Engineer: The target is an alpha/beta hydrolase from Bacteria candidate phyla.

Target sequence: MKNAIILHGRPDEDEYYSDKFLSASNQHWFPWLAQQLMIRDIFAVTPEVQYCFRPRYDEWVREIERYDINEETLVVGHSCGGGFWVRYLSEHPELKVAKAILVAPWINPDDNPASDTADFFKFTIDKAIAERCLGGMTVIVSDDDEASVLKSVDMIKSAAPEIKLNNFIGKGHFTLESLGTTEFSEILDEIYIS

Starting minibinder: LEGMTQDELMAELRRVLQRMVERRFRIFVRRLARSGSSPEDRERQERRMREELAAYANRVVSMKQNADPEVLRIVLKRMQR

Analyst: All structures and binding effects here are model predictions, and experiments might show something different.

Engineer: Does the binder's Y56D, K77R variant hold on to the target more tightly?

Analyst: Seemingly not; its predicted grip loosens greatly. On helix 2, Y56 hydrogen-bonds to the target's E177 backbone and lies against S178, L179 and G180, whereas D56 reaches only L179. On helix 3, R77 keeps the lysine's salt bridge to target D14. Putting a short, negative side chain near an acidic surface is the likelier problem.

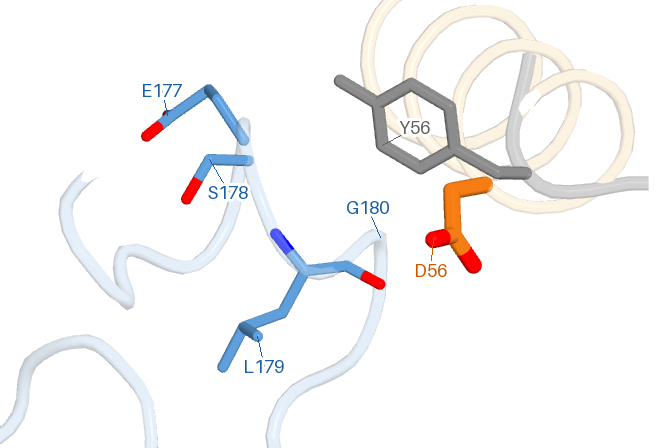
Y56D beside target E177 to G180, with the old side chain gray, the new one orange and target residues blue. Dashes in these pictures mark polar contacts in a single prediction; the discussion ignores those that don't recur across predictions.

Engineer: Do R78Y and R81N weaken or strengthen the grip?

Analyst: They are predicted to weaken it severely. R78, on helix 3, forms salt bridges with target E15 and E177, and R81, at the binder's tail, pairs with target D12. The variant has no reliable placement, so its contacts are unknown, but removing two positive charges from this acidic patch is a plausible cause.

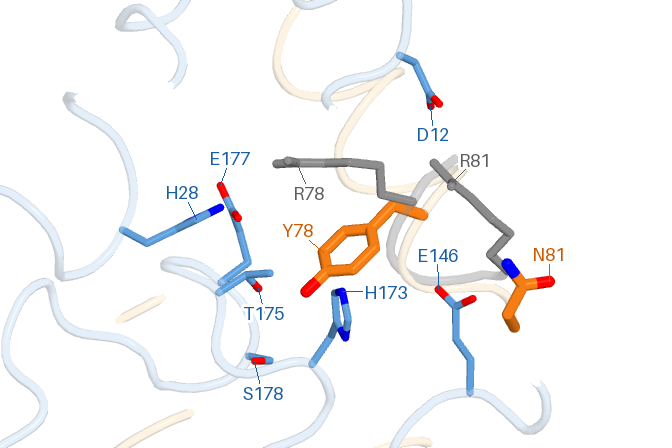
R78Y and R81N overlaid on the incumbent's pose, near target D12, E146 and E177.

Engineer: What is the expected outcome of K77E with R78Y?

Analyst: Binding is likely far poorer than the incumbent's, and again the pose is uncertain. Neither replacement can form the original salt bridges, and E77 may repel the lysine's partner, target D14. Both this step and the last remove R78, which suggests it matters, though neither tests it alone.

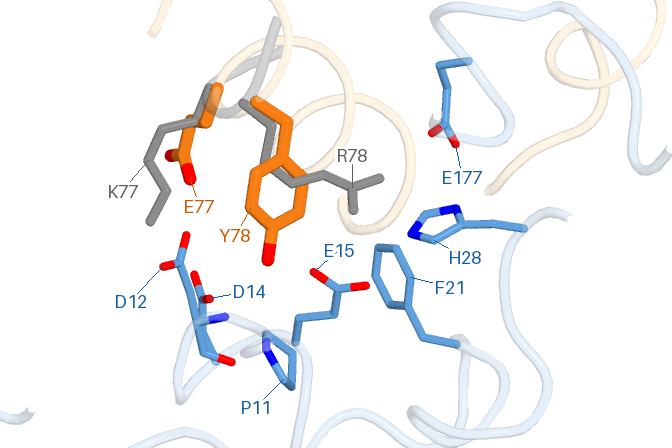
K77E and R78Y overlaid on the incumbent's pose, near target D14, E15 and E177.

Engineer: How do you rate R24L with F28I, on helix 1?

Analyst: Very harmful to predicted binding, with no dependable pose. R24 forms a salt bridge with target D144 and hydrogen-bonds to the backbone of G170 and S178, none of which a leucine side chain can do. F28 only grazes target I169, so I suspect the loss of the arginine.

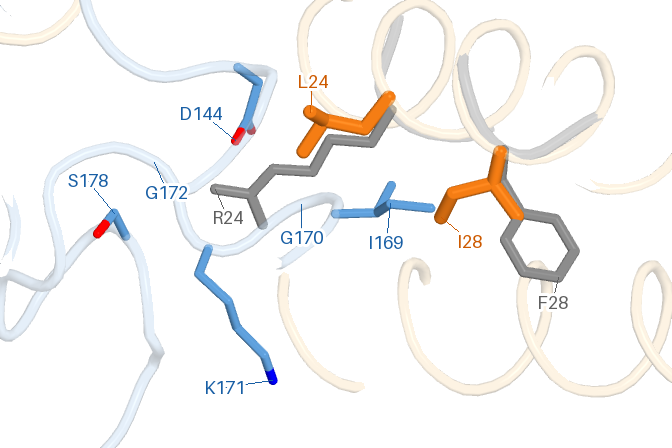
R24L and F28I overlaid on the incumbent's pose, near target D144, I169, G170 and S178.

Engineer: Does the V60N, M79R variant weaken or strengthen the association?

Analyst: It weakens it sharply in the prediction. V60 on helix 2 and M79 on helix 3 only brush target E177, while N60 hydrogen-bonds to its backbone and R79 pairs with its charge. But the binder shifts, and its R24 loses hold of target G170 and S178. The new bonds may come at the expense of more valuable ones.

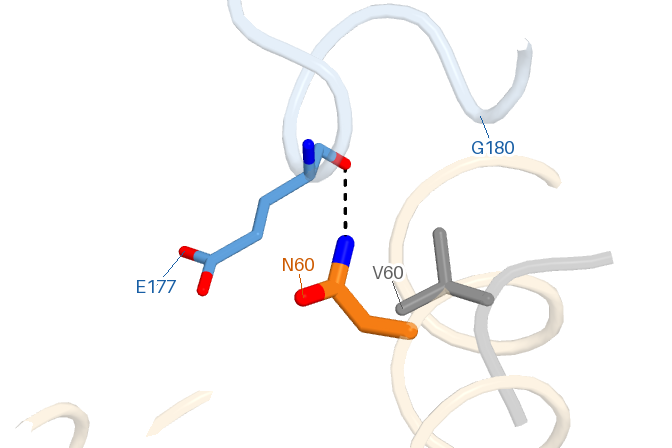
V60N beside target E177 and G180.

Engineer: Do E70Y and V75R, on helix 3, reduce binding?

Analyst: Yes, predicted binding falls steeply. In the incumbent, E70 hydrogen-bonds to target S18 and pairs with K20, while V75 rests against target F21 and E177. Tyrosine gives up that charge pairing and arginine may crowd the valine's space, but the variant's pose is too uncertain to tell.

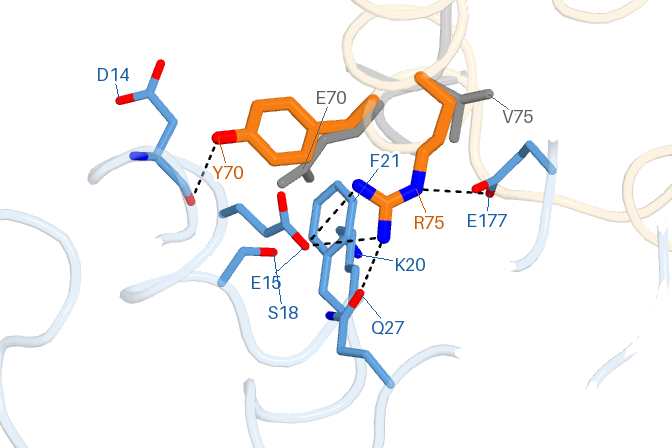
E70Y and V75R overlaid with target S18, K20, F21 and E177.

Engineer: Does the E70L, V75L variant hold on more tightly?

Analyst: Seemingly not; the modelled grip is much looser. L70 makes neither of the glutamate's polar bonds and just skims target S18 and F21. L75 still meets target E177 but loses F21. Extra hydrophobic surface apparently cannot replace a matched charge and a close fit.

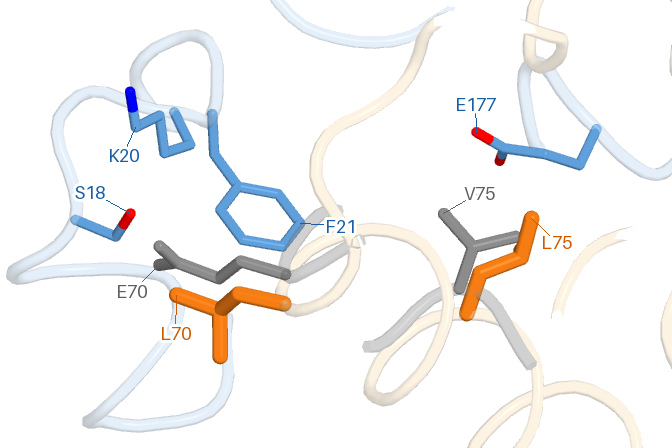
E70L and V75L beside target S18, K20, F21 and E177.

Engineer: What do Y56W and K64Y, on helix 2, do to the grip?

Analyst: They strengthen it in the prediction, and this variant becomes the incumbent. W56 hydrogen-bonds to the backbone of both target E177 and S178, where tyrosine bonded only to E177, though it covers less of L179 and G180. Y64 trades the lysine's salt bridge with target E177 for a hydrogen bond and still lies against it. Binder R23 and I27 also gain contacts with target D144. Large aromatics seem to suit this surface, but I cannot divide the credit.

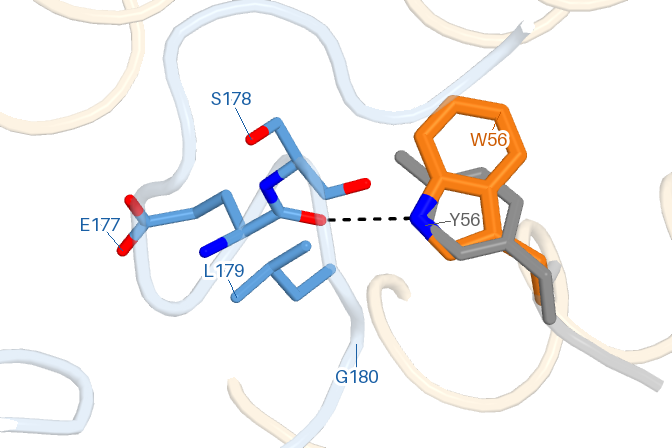
Y56W beside target E177, S178, L179 and G180.

Engineer: What should I expect from I27L with M63I?

Analyst: Binding is likely improved, so both mutations carry forward. On helix 1, L27 keeps the isoleucine's contacts with target D143 and D144 but drops I169. On helix 2, I63 sits against target L176 and G180, as methionine did. Binder W56 and R59 gain some packing while other contacts disappear, so the contacts offer no clear explanation.

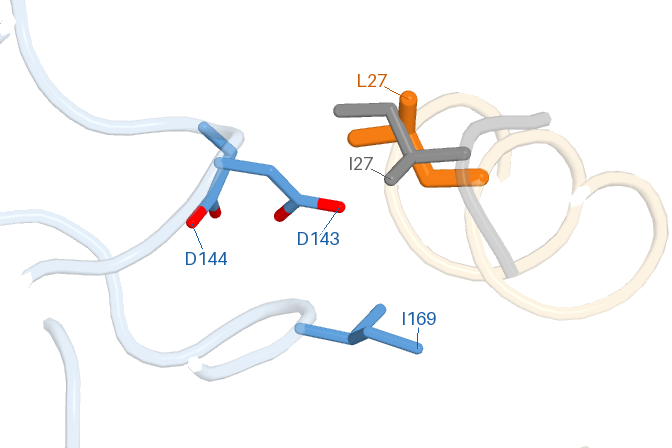
I27L beside target D143, D144 and I169.

Engineer: How do you rate D68N with E70M?

Analyst: Harmful to binding, most likely. D68, in the loop before helix 3, leans on target K20, while N68 finds no lasting partner. M70 touches target S18 and K20 without the glutamate's hydrogen bond or salt bridge. Removing two negative charges beside a lysine probably accounts for the decline.

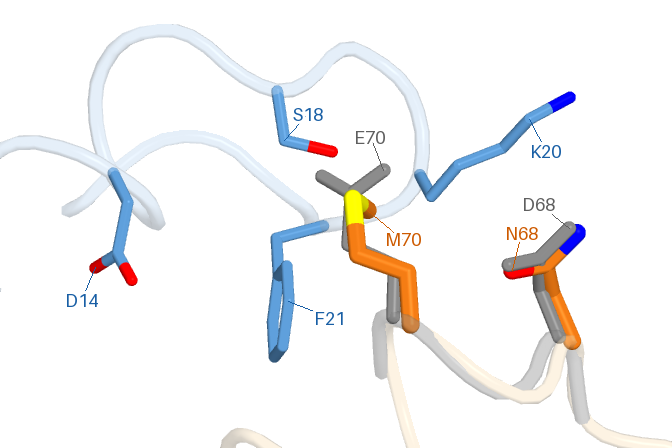
D68N and E70M beside target S18, K20 and F21.

Engineer: Does the D68W, R81N variant weaken or strengthen the association?

Analyst: It is predicted to weaken it. W68 still lies against target K20, but binder E70 loses its salt bridge there. N81 gives up the arginine's pairing with target D12 and hardly reaches E146. Charge pairs vanish at both ends of helix 3, and either loss could be responsible.

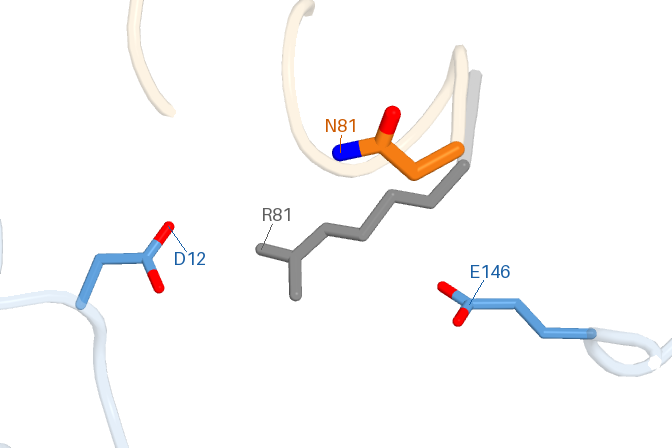
R81N beside target D12 and E146.

Engineer: Do E70L and I74N reduce binding?

Analyst: Yes, the prediction has it dropping. L70 exchanges its bonds to target S18 and K20 for contact with F21. One turn along helix 3, I74 spans target D14, E15 and F21, but the polar N74 keeps only F21. Helix 1 also loses contacts with target D143 and D144, so the disturbance may spread across the interface.

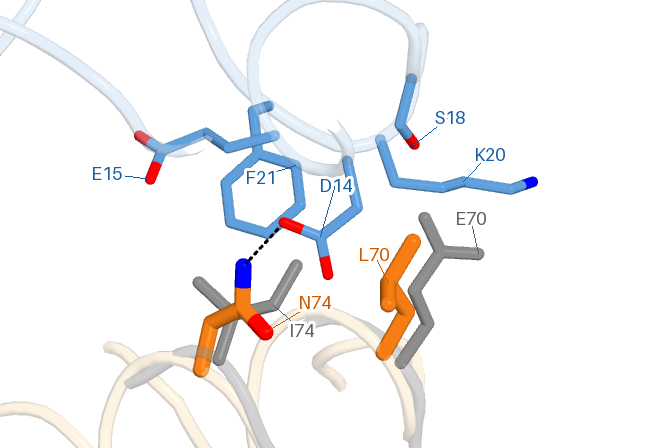
E70L and I74N beside target D14, E15, S18, K20 and F21.

Engineer: Does the R31G, R59K variant hold on more tightly?

Analyst: Seemingly not; its computed grip loosens. R31, on helix 1, hydrogen-bonds to the target's N167 backbone and rests on I169. Glycine does neither and may destabilize the helix, and binder L27 and F28 lose contacts too. On helix 2, K59 still touches target G180 but lacks the arginine's hydrogen bond to its backbone.

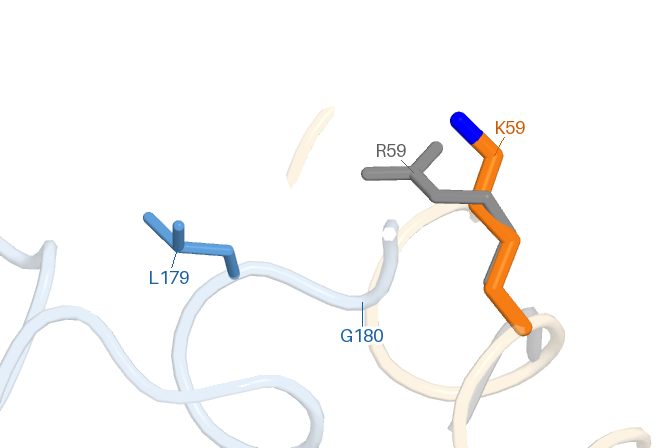
R59K beside target L179 and G180.

Engineer: Do R23Y and M49F weaken or strengthen the grip?

Analyst: They are predicted to strengthen it, giving a new incumbent. On helix 1, Y23 stays against target D144, though without the arginine's backbone hydrogen bond. On helix 2, F49 reaches target I169, where methionine had no consistent contact. Binder R31 also gains a salt bridge to target D143 and another hydrogen bond to N167. Covering the hydrophobic I169 is a plausible benefit, but neither mutation is tested alone.

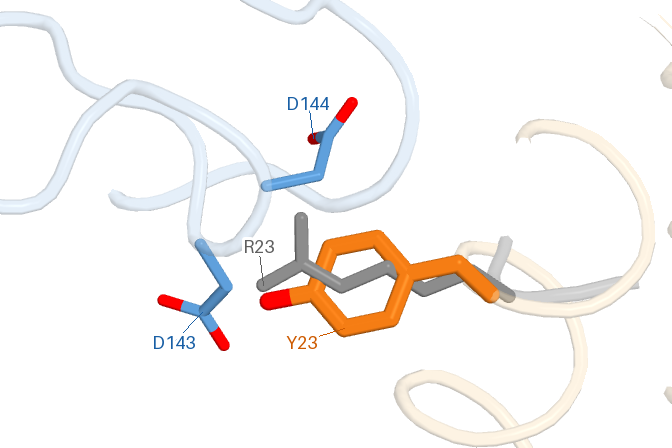
R23Y beside target D143 and D144.

Engineer: What is the expected outcome of R31K with R59K?

Analyst: Binding is likely comparable, so the incumbent stays. K31 loses the bonds to target D143 and N167, and K59 those to the target's L179 and G180 backbone, yet they still lie against I169 and G180 respectively. Those polar bonds appear dispensable here. This also points to the glycine as the earlier problem, although the incumbent has since changed.

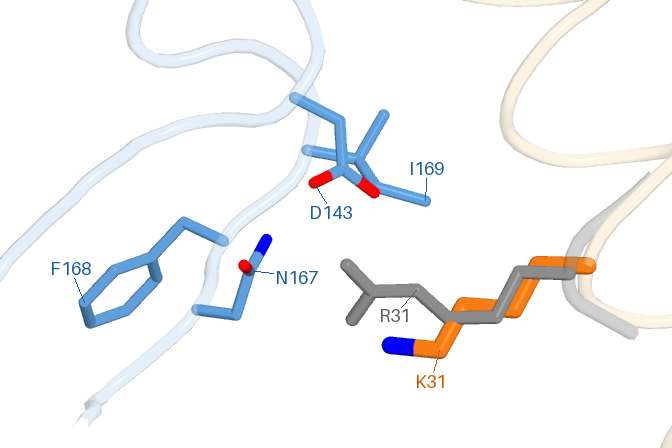
R31K beside target D143, N167, F168 and I169.

Engineer: How do you rate R24Q with R31K?

Analyst: Very harmful to binding, most likely. Q24 manages a hydrogen bond to target D144 but loses the salt bridge and the backbone bonds to G170 and S178. K31 keeps only its pairing with target D143, and binder Y23 and L27 lose their packing. Since R31K is tolerated in the previous step, R24Q is the probable cause.

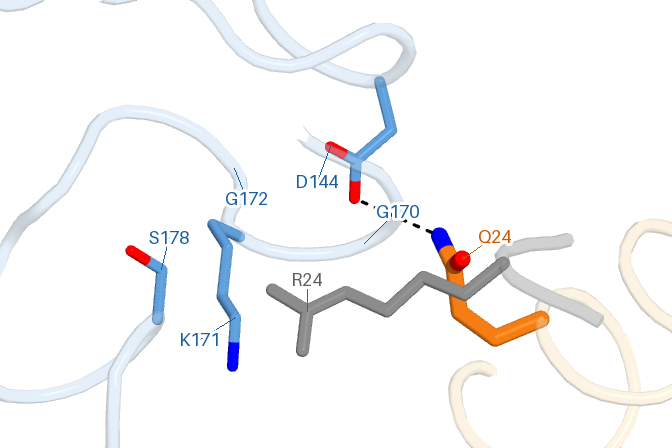
R24Q beside target D144, G170 and S178.

Engineer: Does the Q6H, Y64F variant weaken or strengthen the association?

Analyst: It does neither in the prediction, and the incumbent stays. Position 6, on helix 1, has no regular target contact with either residue. By now Y64 simply rests against target E177, and F64 does the same, so the hydroxyl seems unnecessary. Binder E70 loses its salt bridge to target K20 without an evident net cost.

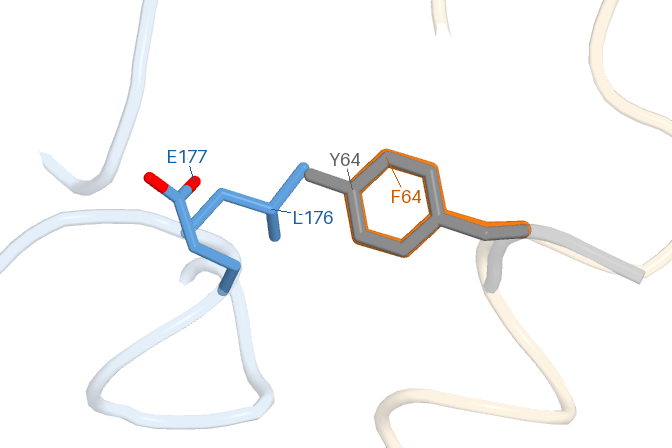
Y64F beside target L176 and E177.

Engineer: Which design is best overall?

Analyst: The one carrying R23Y, I27L, M49F, Y56W, M63I and K64Y. It is predicted to bind far better than the start, with a confidently modelled interface.

Final sequence: LEGMTQDELMAELRRVLQRMVEYRFRLFVRRLARSGSSPEDRERQERRFREELAAWANRVVSIYQNADPEVLRIVLKRMQR

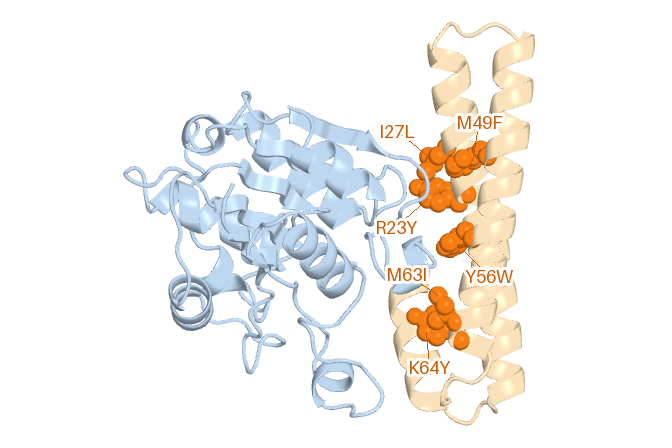
The final complex, with the target pale blue, the binder pale orange and side chains that differ from the start as orange spheres.

Engineer: What does this target want from a binder?

Analyst: The predictions favor positive charges placed against its acidic residues, with aromatic and aliphatic packing around them. The best case is for binder R24, which ties together target D144, G170 and S178. Binder R78 facing target E15 and E177, and R81 facing D12, also look worth keeping. Near target S18 and K20, they favor the binder's acidic D68 and E70, although that salt bridge alone does not seem essential.

For packing, they favor binder W56 along target E177 to L179, an aromatic at 64 against E177, and F49 on I169. Binder Y23 and L27 cover the target's D143 and D144 region, I63 meets L176, and I74 and V75 fit against F21. Positions 31 and 59 accept arginine or lysine.

They disfavor neutral replacements at binder 24, 70 or 78, aspartate at 56, glycine at 31, larger residues at 75, and new bonds to target E177 that shift the pose. All these mutations come in pairs, so each single-position preference remains an inference.